User: What surface does this nanobody cover on its target, the Bacillaceae UPF0435 protein EBB45_07845?

Target: MDLSKPSQENVVYIIEQMKEKLRMVNVDAMRSEHFTEEHYEDLLYLYEMVMKRDTFSPSEMQAIVTELGAFRK

Starting nanobody: QVQLQESGGGLVQPGGSLRLSCAASGRTLSRDIMGWFRQAPGKGREFVASISLYDGSTDYTDSVKGRFTISRDNAKNTMYLQMNNLKPEDTATYYCARGFIKGLARLPEWYDHWGQGTQVTVSS

A model of the two together, with the target as the first chain:
């Protein structure tokens, strides 16, 4: 997947991958249709930081979800 | 992609002041978190201060509150740490770092770019 170019398809991919990584299936706050290409570079950077790690504490998960809120429509 | 270069360290008497600079080059993001950490011999990296480039909010470890001030000059892509009333326990190598997640700004493992460090020595 070439994530270097902004697109709604890439936004959907990023959000779904983060949901899987954080084990947040069925979380309404992370429905991919609520996110846009606005600020795509920042979203991609957040994605890359999250994907580097294997495990997350509850406080880390909360901090990541809070940061994601900035990218919702 | 991002390179960070600290400067401004040195030897200072107790009660003195120093201003550290961290020049960032390469791609920076509007939501970056910039932080200062320090490491004394035999210890891990300790959080000192952070600033959000998005909303300007700052955070400080308790031992430096009221003495240290973090700031940023957006035009120069440079972050500063003004250190006043320095004490021997402030002696350390100071590192600037770039992260992204505000709620994790105290945790060094959530910063992905680091400078090489600048030495601050407070001698009695």
């Amino acid at each position: 997947m070439d994530l270097s170019k902004p697109s709604q398809e890439n936004v959907v991919y990023i959000i779904e991958q983060m949901k899987e990584k954080l084990r947040m299936v069925n979380v309404d706050a992370m429905r991919s249709e609520h996110f846009t290409e606005e600020h795509y570079e920042d979203l991609l950077y957040l994605y890359e930081m999250v994907m580097k790690r294997d495990t997350f504490s509850p406080s880390e998960m909360q901090a990541i979800v809070t940061e994601l809120g900035a990218f919702r429509k | 992609q991002v390179q960070l270069q600290e400067s401004g360290g040195g030897l200072v008497q107790p009660g003195g002041s120093l201003r550290l600079s961290c020049a960032a080059s390469g791609r920076t993001l509007s939501r970056d978190i910039m932080g200062w950490f320090r490491q004394a011999p035999g210890k891990g990296r300790e959080f000192v201060a952070s600033i959000s480039l998005y909303d300007g909010s700052t955070d400080y470890t308790d031992s430096v509150k009221g003495r240290f001030t973090i700031s940023r000059d957006n035009a120069k892509n440079t972050m500063y740490l003004q250190m006043n009333n320095l004490k021997p326990e402030d002696t350390a190598t100071y590192y600037c770092a770039r992260g992204f997640i505000k709620g994790l700004a105290r945790l060094p493992e959530w910063y992905d770019h680091w400078g090489q460090g600048t030495q601050v020595t407070v001698s009695s």

Expert: It covers a mostly helical face, where the target's Tyr45, Leu46, Met49 and Ala63 lie among the acidic Glu41, Asp42, Glu60 and Glu67. Numbering is sequential along each chain, with no antibody scheme. Every structure and effect on binding here is computed rather than measured.

User: Does aspartate 112 to methionine, in CDR3, weaken the binder?

Expert: Yes, predicted binding is weaker. Methionine lies against the target's Tyr45 and Met49 but gives up aspartate's hydrogen bond to Tyr45, which may explain the loss.

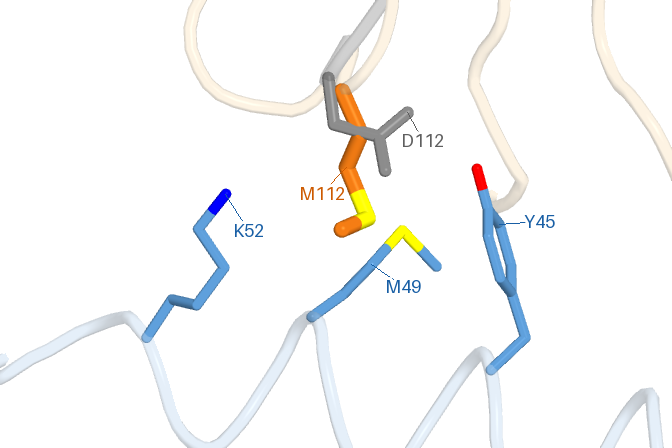
Aspartate 112 to methionine, with the old side chain gray, the new one orange, and target Tyr45, Met49 and Lys52 blue. Throughout, dashed lines are the polar contacts of just the one model drawn; some don't hold up in repeat predictions, and the text doesn't count them.

User: Can I order arginine 27 to tyrosine without losing binding?

Expert: Yes, binding is expected to hold steady. This CDR1 position loses its salt bridge to target Glu41, so that pairing seems dispensable here. With no gain, the starting sequence remains the working design.

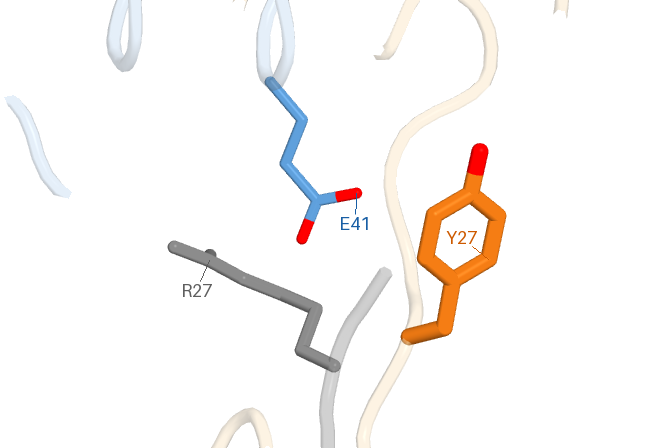
Arginine 27 to tyrosine, with target Glu41.

User: What happens to affinity with isoleucine 101 to valine?

Expert: Predicted affinity holds steady, and the change is not kept. The shorter CDR3 side chain still touches target Ala63 but no longer Leu46, apparently a tolerable trim.

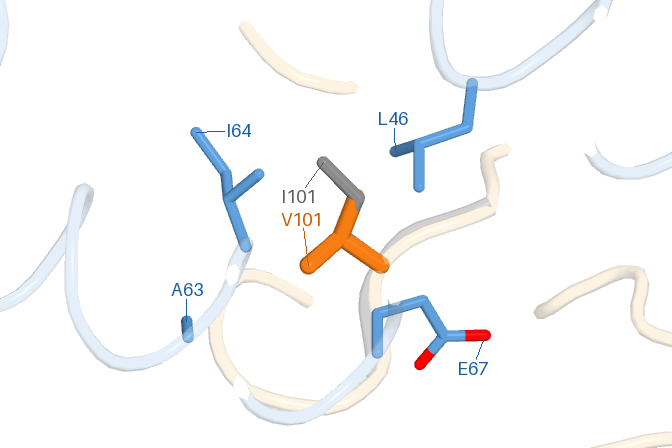
Isoleucine 101 to valine, with target Leu46 and Ala63.

User: How do you judge arginine 27 to phenylalanine, glycine 99 to lysine and isoleucine 101 to glutamine together?

Expert: Seemingly a large loss, with no reliable binding mode predicted. Glutamine may suit the nonpolar target Leu46 and Ala63 poorly, but the changes cannot be separated.

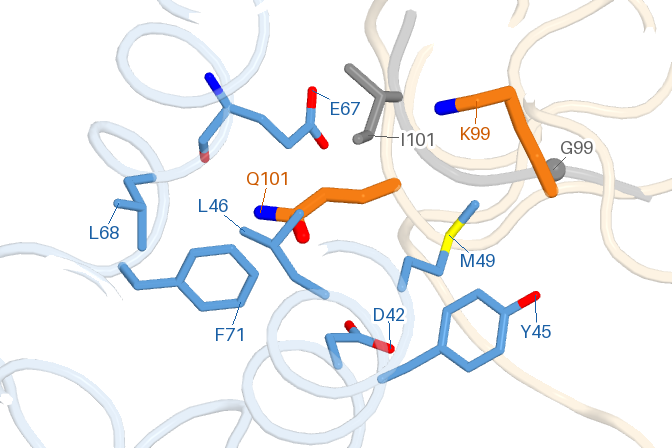
Isoleucine 101 to glutamine and glycine 99 to lysine, overlaid on the working design's pose near target Leu46 and Met49.

User: Would leucine 29 to isoleucine, serine 30 to arginine, arginine 31 to leucine and arginine 98 to valine be a gain or a loss?

Expert: A large predicted loss, and the mutant's placement is uncertain. It removes side chains that hydrogen-bond to target Asp42 and Tyr45 and pair with Glu67, plausibly too much at once.

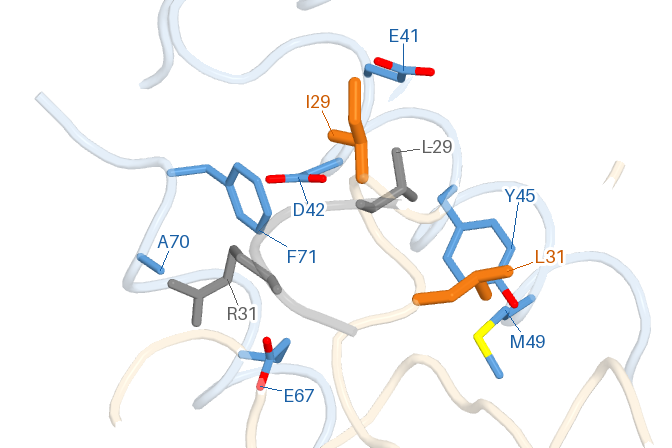
Arginine 31 to leucine and leucine 29 to isoleucine, overlaid on the working design's pose near target Asp42 and Glu67.

User: Do aspartate 32 to glutamate, phenylalanine 100 to leucine and glycine 103 to glutamate weaken binding?

Expert: No, modelled binding is about unchanged, so the working design stays. In CDR3, Leu100 retains target Asp42, Tyr45 and Leu46 while losing Met49 and Phe71. The aromatic ring seems unnecessary in this combination.

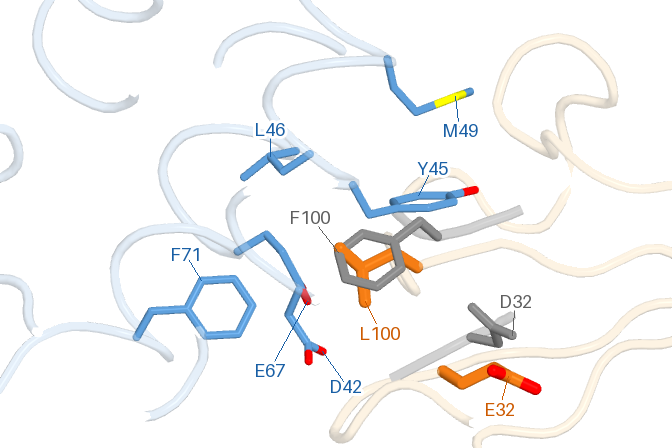
Phenylalanine 100 to leucine and aspartate 32 to glutamate, with target Asp42, Tyr45 and Leu46.

User: Can I safely order arginine 31 to aspartate, lysine 102 to histidine and tryptophan 110 to isoleucine?

Expert: No, predicted binding drops sharply, and no convincing complex emerges. Aspartate could repel target Glu67, while isoleucine probably cannot match tryptophan's spread across target Met49, Arg53, Phe56 and Glu60.

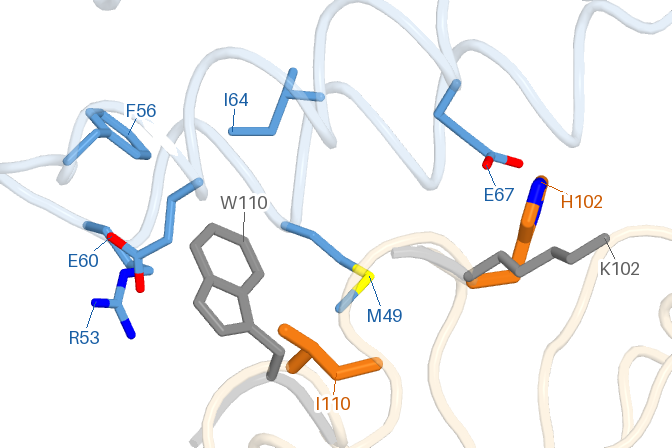
Tryptophan 110 to isoleucine and lysine 102 to histidine, overlaid on the working design's pose near target Phe56, Glu60 and Glu67.

User: What does isoleucine 101 to tyrosine do to affinity?

Expert: Computed affinity falls steeply, leaving no trustworthy pose. Since valine is tolerated, the space by target Leu46 and Ala63 may be too tight for an aromatic ring.

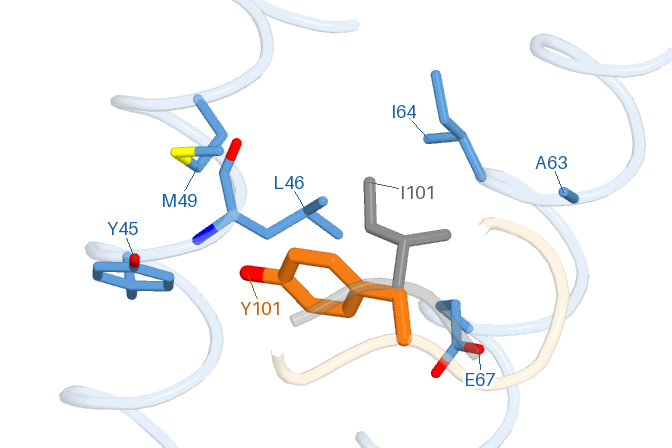
Isoleucine 101 to tyrosine, with target Leu46, Ala63 and Ile64.

User: Is leucine 104 to glycine a gain or a loss?

Expert: A predicted loss. This CDR3 leucine rests against target Glu60 and Ala63, whereas glycine only grazes Ala63. Lost packing and a floppier loop are both plausible causes.

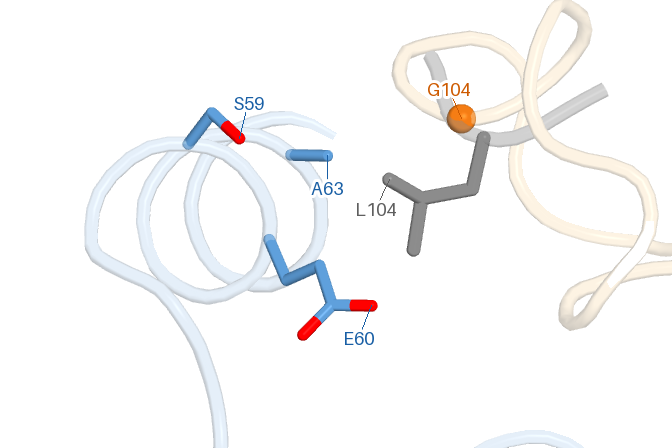
Leucine 104 to glycine, with target Ser59, Glu60 and Ala63.

User: Is binding weaker with arginine 31 to glutamine, leucine 104 to asparagine, tryptophan 110 to glutamate and aspartate 112 to valine?

Expert: Yes, far weaker in the prediction, with no settled placement. Polar groups replace the hydrophobic side chains beside target Glu60, and the new glutamate may repel it, though no single change is isolated.

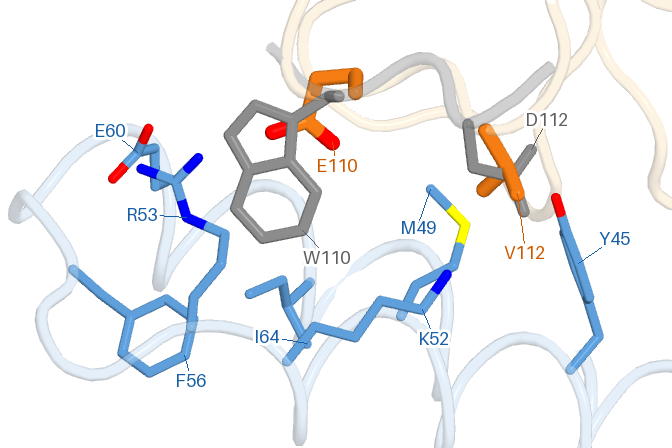
Tryptophan 110 to glutamate and aspartate 112 to valine, overlaid on the working design's pose near target Tyr45, Met49 and Glu60.

User: Can I order leucine 29 to aspartate, serine 30 to alanine, arginine 98 to glutamate and glycine 99 to serine without losing binding?

Expert: No, binding is expected to drop greatly, and the new contacts cannot be reliably assigned. Added negative charge near target Glu41 and Asp42 may contribute.

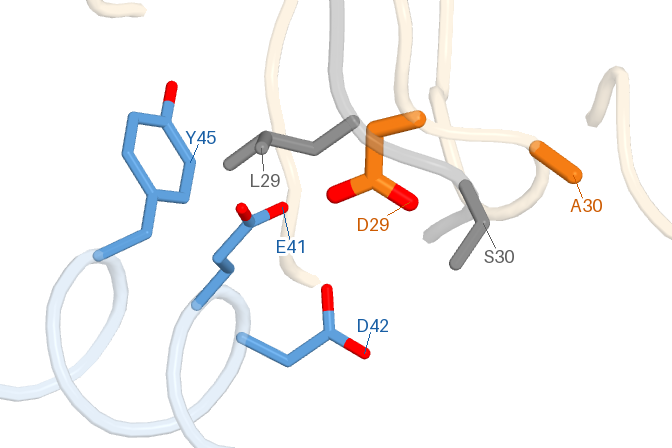
Leucine 29 to aspartate and serine 30 to alanine, with target Glu41, Asp42 and Tyr45.

User: What happens with threonine 28 to serine, serine 30 to tyrosine, phenylalanine 100 to glutamine and aspartate 112 to methionine?

Expert: Predicted affinity rises, and this mutant becomes the working design. Binder Tyr30 reaches target His39, and binder Gln100 hydrogen-bonds to the side chain and backbone of target Asp42, which a phenyl ring cannot do. Binder Met112, unfavorable alone, now bonds to target Tyr45 through its backbone. Its effect may depend on context, so the credit belongs to the set.

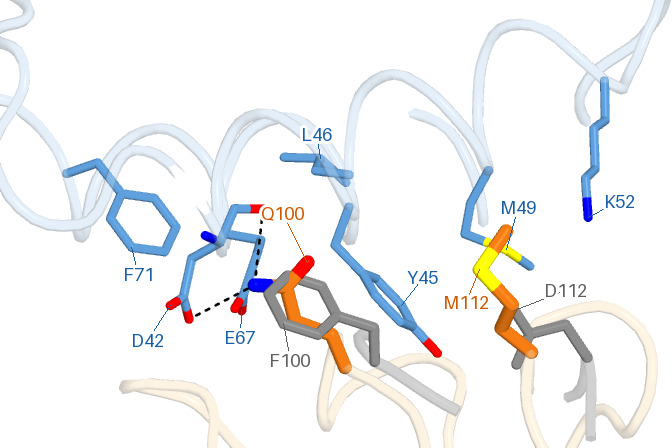
Phenylalanine 100 to glutamine and aspartate 112 to methionine, with target Asp42, Tyr45 and Met49.

User: In your view, do tyrosine 30 to arginine, isoleucine 101 to leucine and methionine 112 to tyrosine help or hurt?

Expert: They seemingly hurt predicted binding relative to the new working design. All three positions still touch the target, but hydrogen bonds to its Asp42 and Tyr45 disappear, a possible cause.

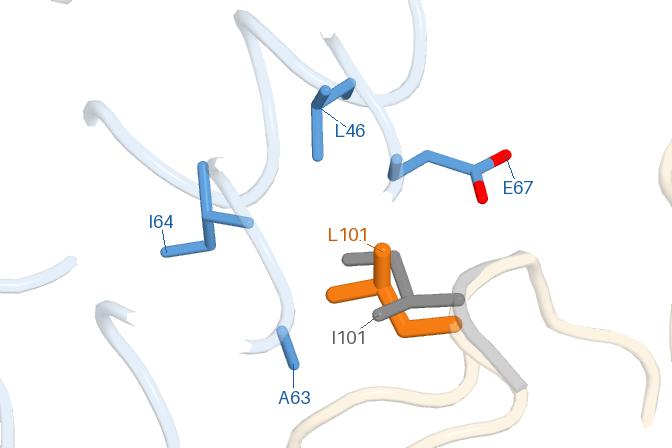
Isoleucine 101 to leucine, with target Leu46, Ile64 and Glu67.

User: Would aspartate 32 to glutamine, leucine 53 to tryptophan and glycine 103 to leucine be a gain or a loss?

Expert: A computed gain, and all are carried forward. Binder Leu103 settles against target Ala63 and Thr66, where glycine offers almost nothing. Binder Gln32 removes a negative charge near target Asp42, while Trp53 in CDR2 makes no lasting contact. Packing and reduced repulsion could both help.

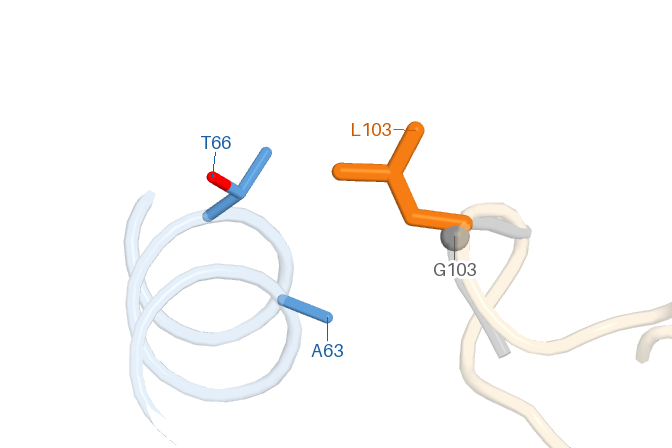
Glycine 103 to leucine, with target Ala63 and Thr66.

User: Does glycine 99 to glutamate weaken binding?

Expert: No, predicted binding is stronger, and the change joins the working design. Glutamate lies against target Met49, which glycine only brushes. CDR1 contacts also shift: binder Ser28 gains a backbone hydrogen bond to target Glu41, while binder Leu29 loses its packing. The benefit may therefore be partly indirect.

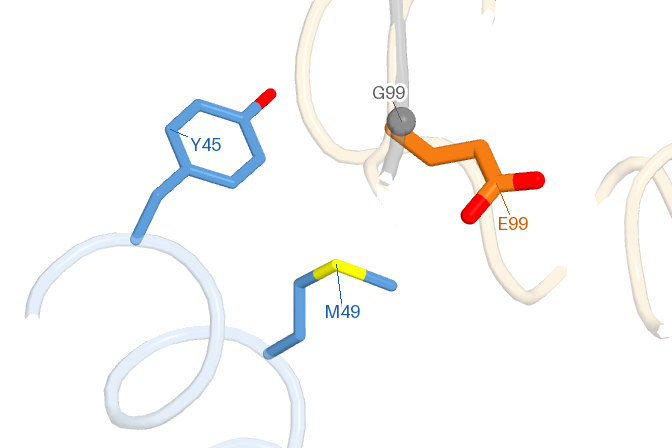
Glycine 99 to glutamate, with target Tyr45 and Met49.

User: Can I safely order arginine 31 to threonine, arginine 98 to aspartate and histidine 113 to serine?

Expert: No, expected binding drops sharply. Binder Thr31 hydrogen-bonds to target Asp42 but lacks arginine's salt bridge to Glu67 and its reach to Ala70 and Phe71. Binder Ser113 only skims target Tyr45, where histidine packs and bonds. These losses probably outweigh the hydrogen bond from binder Asp98 to that tyrosine.

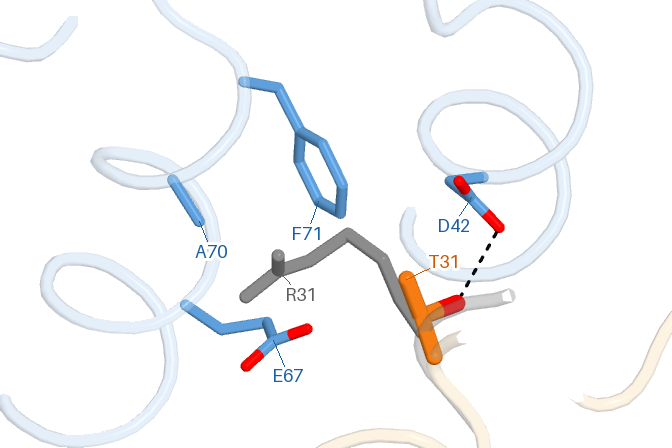
Arginine 31 to threonine, with target Asp42, Glu67, Ala70 and Phe71.

User: How does affinity respond to arginine 27 to tyrosine, isoleucine 101 to valine, glutamate 109 to histidine and histidine 113 to methionine?

Expert: Modelled affinity falls steeply. The first two are each neutral in the starting design, but here they cost a salt bridge to target Glu48 and contact with target Leu46 and Ile64. Binder Met113 also loses histidine's hydrogen bond to target Tyr45. Earlier tolerance may not transfer to an altered interface, though the blame cannot be apportioned.

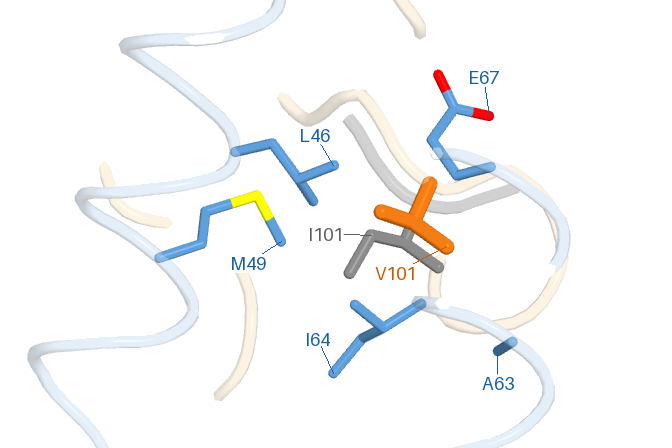
Isoleucine 101 to valine, with target Leu46, Met49, Ala63 and Ile64.

User: What is your view of arginine 27 to histidine, isoleucine 101 to proline and leucine 104 to isoleucine?

Expert: Seemingly a large loss, with no dependable complex predicted. Proline may distort CDR3, and histidine is unlikely to preserve the salt bridge to target Glu48.

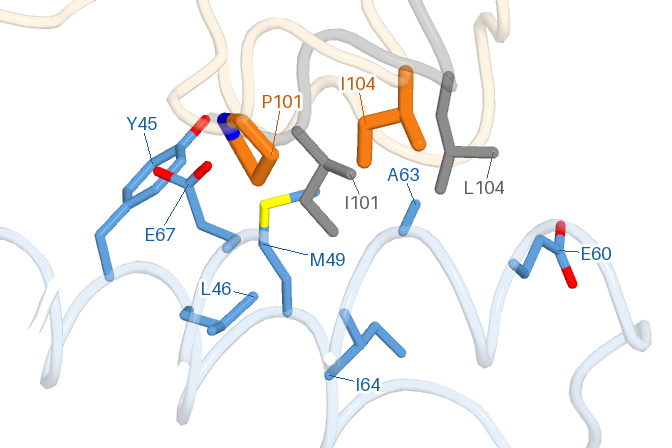
Isoleucine 101 to proline and leucine 104 to isoleucine, with target Leu46, Glu60 and Ala63.

User: Which design comes out best?

Expert: The working design that gains Glu99, predicted to bind far better than the start and in a confident pose. It also carries Ser28, Tyr30, Gln32, Trp53, Gln100, Leu103 and Met112.

Its sequence: QVQLQESGGGLVQPGGSLRLSCAASGRSLYRQIMGWFRQAPGKGREFVASISWYDGSTDYTDSVKGRFTISRDNAKNTMYLQMNNLKPEDTATYYCAREQIKLLARLPEWYMHWGQGTQVTVSS

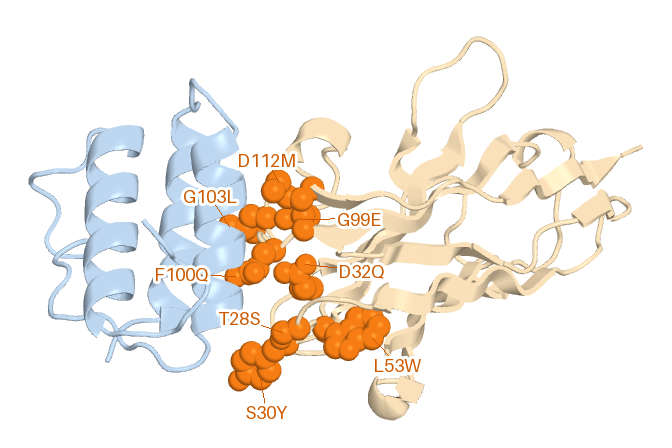
The final complex, with the target pale blue, the binder pale orange and side chains that differ from the start as orange spheres.

User: What does this target want from a binder?

Expert: The predictions favor hydrophobic CDR3 side chains over the target's Leu46, Met49 and Ala63: compact, branched Ile101, leucines at 103 and 104, and the broad Trp110, although that tryptophan is only ever replaced alongside other changes. Glutamate, reaching target Met49, is preferred to glycine at binder position 99.

Around that patch they favor polar partners. Binder Arg27 and Arg31 pair with target Glu48 and Glu67, binder Gln100 bonds to target Asp42 and Glu67, and binder Gln32, His113 and the Arg98 backbone bond to target Tyr45.

They disfavor tyrosine at binder position 101 and glycine at 104. Less certainly, because the evidence comes from combined changes, they disfavor acidic residues at binder positions 29, 31, 98 and 110, and sets of changes that strip hydrogen bonds from target Asp42 and Tyr45.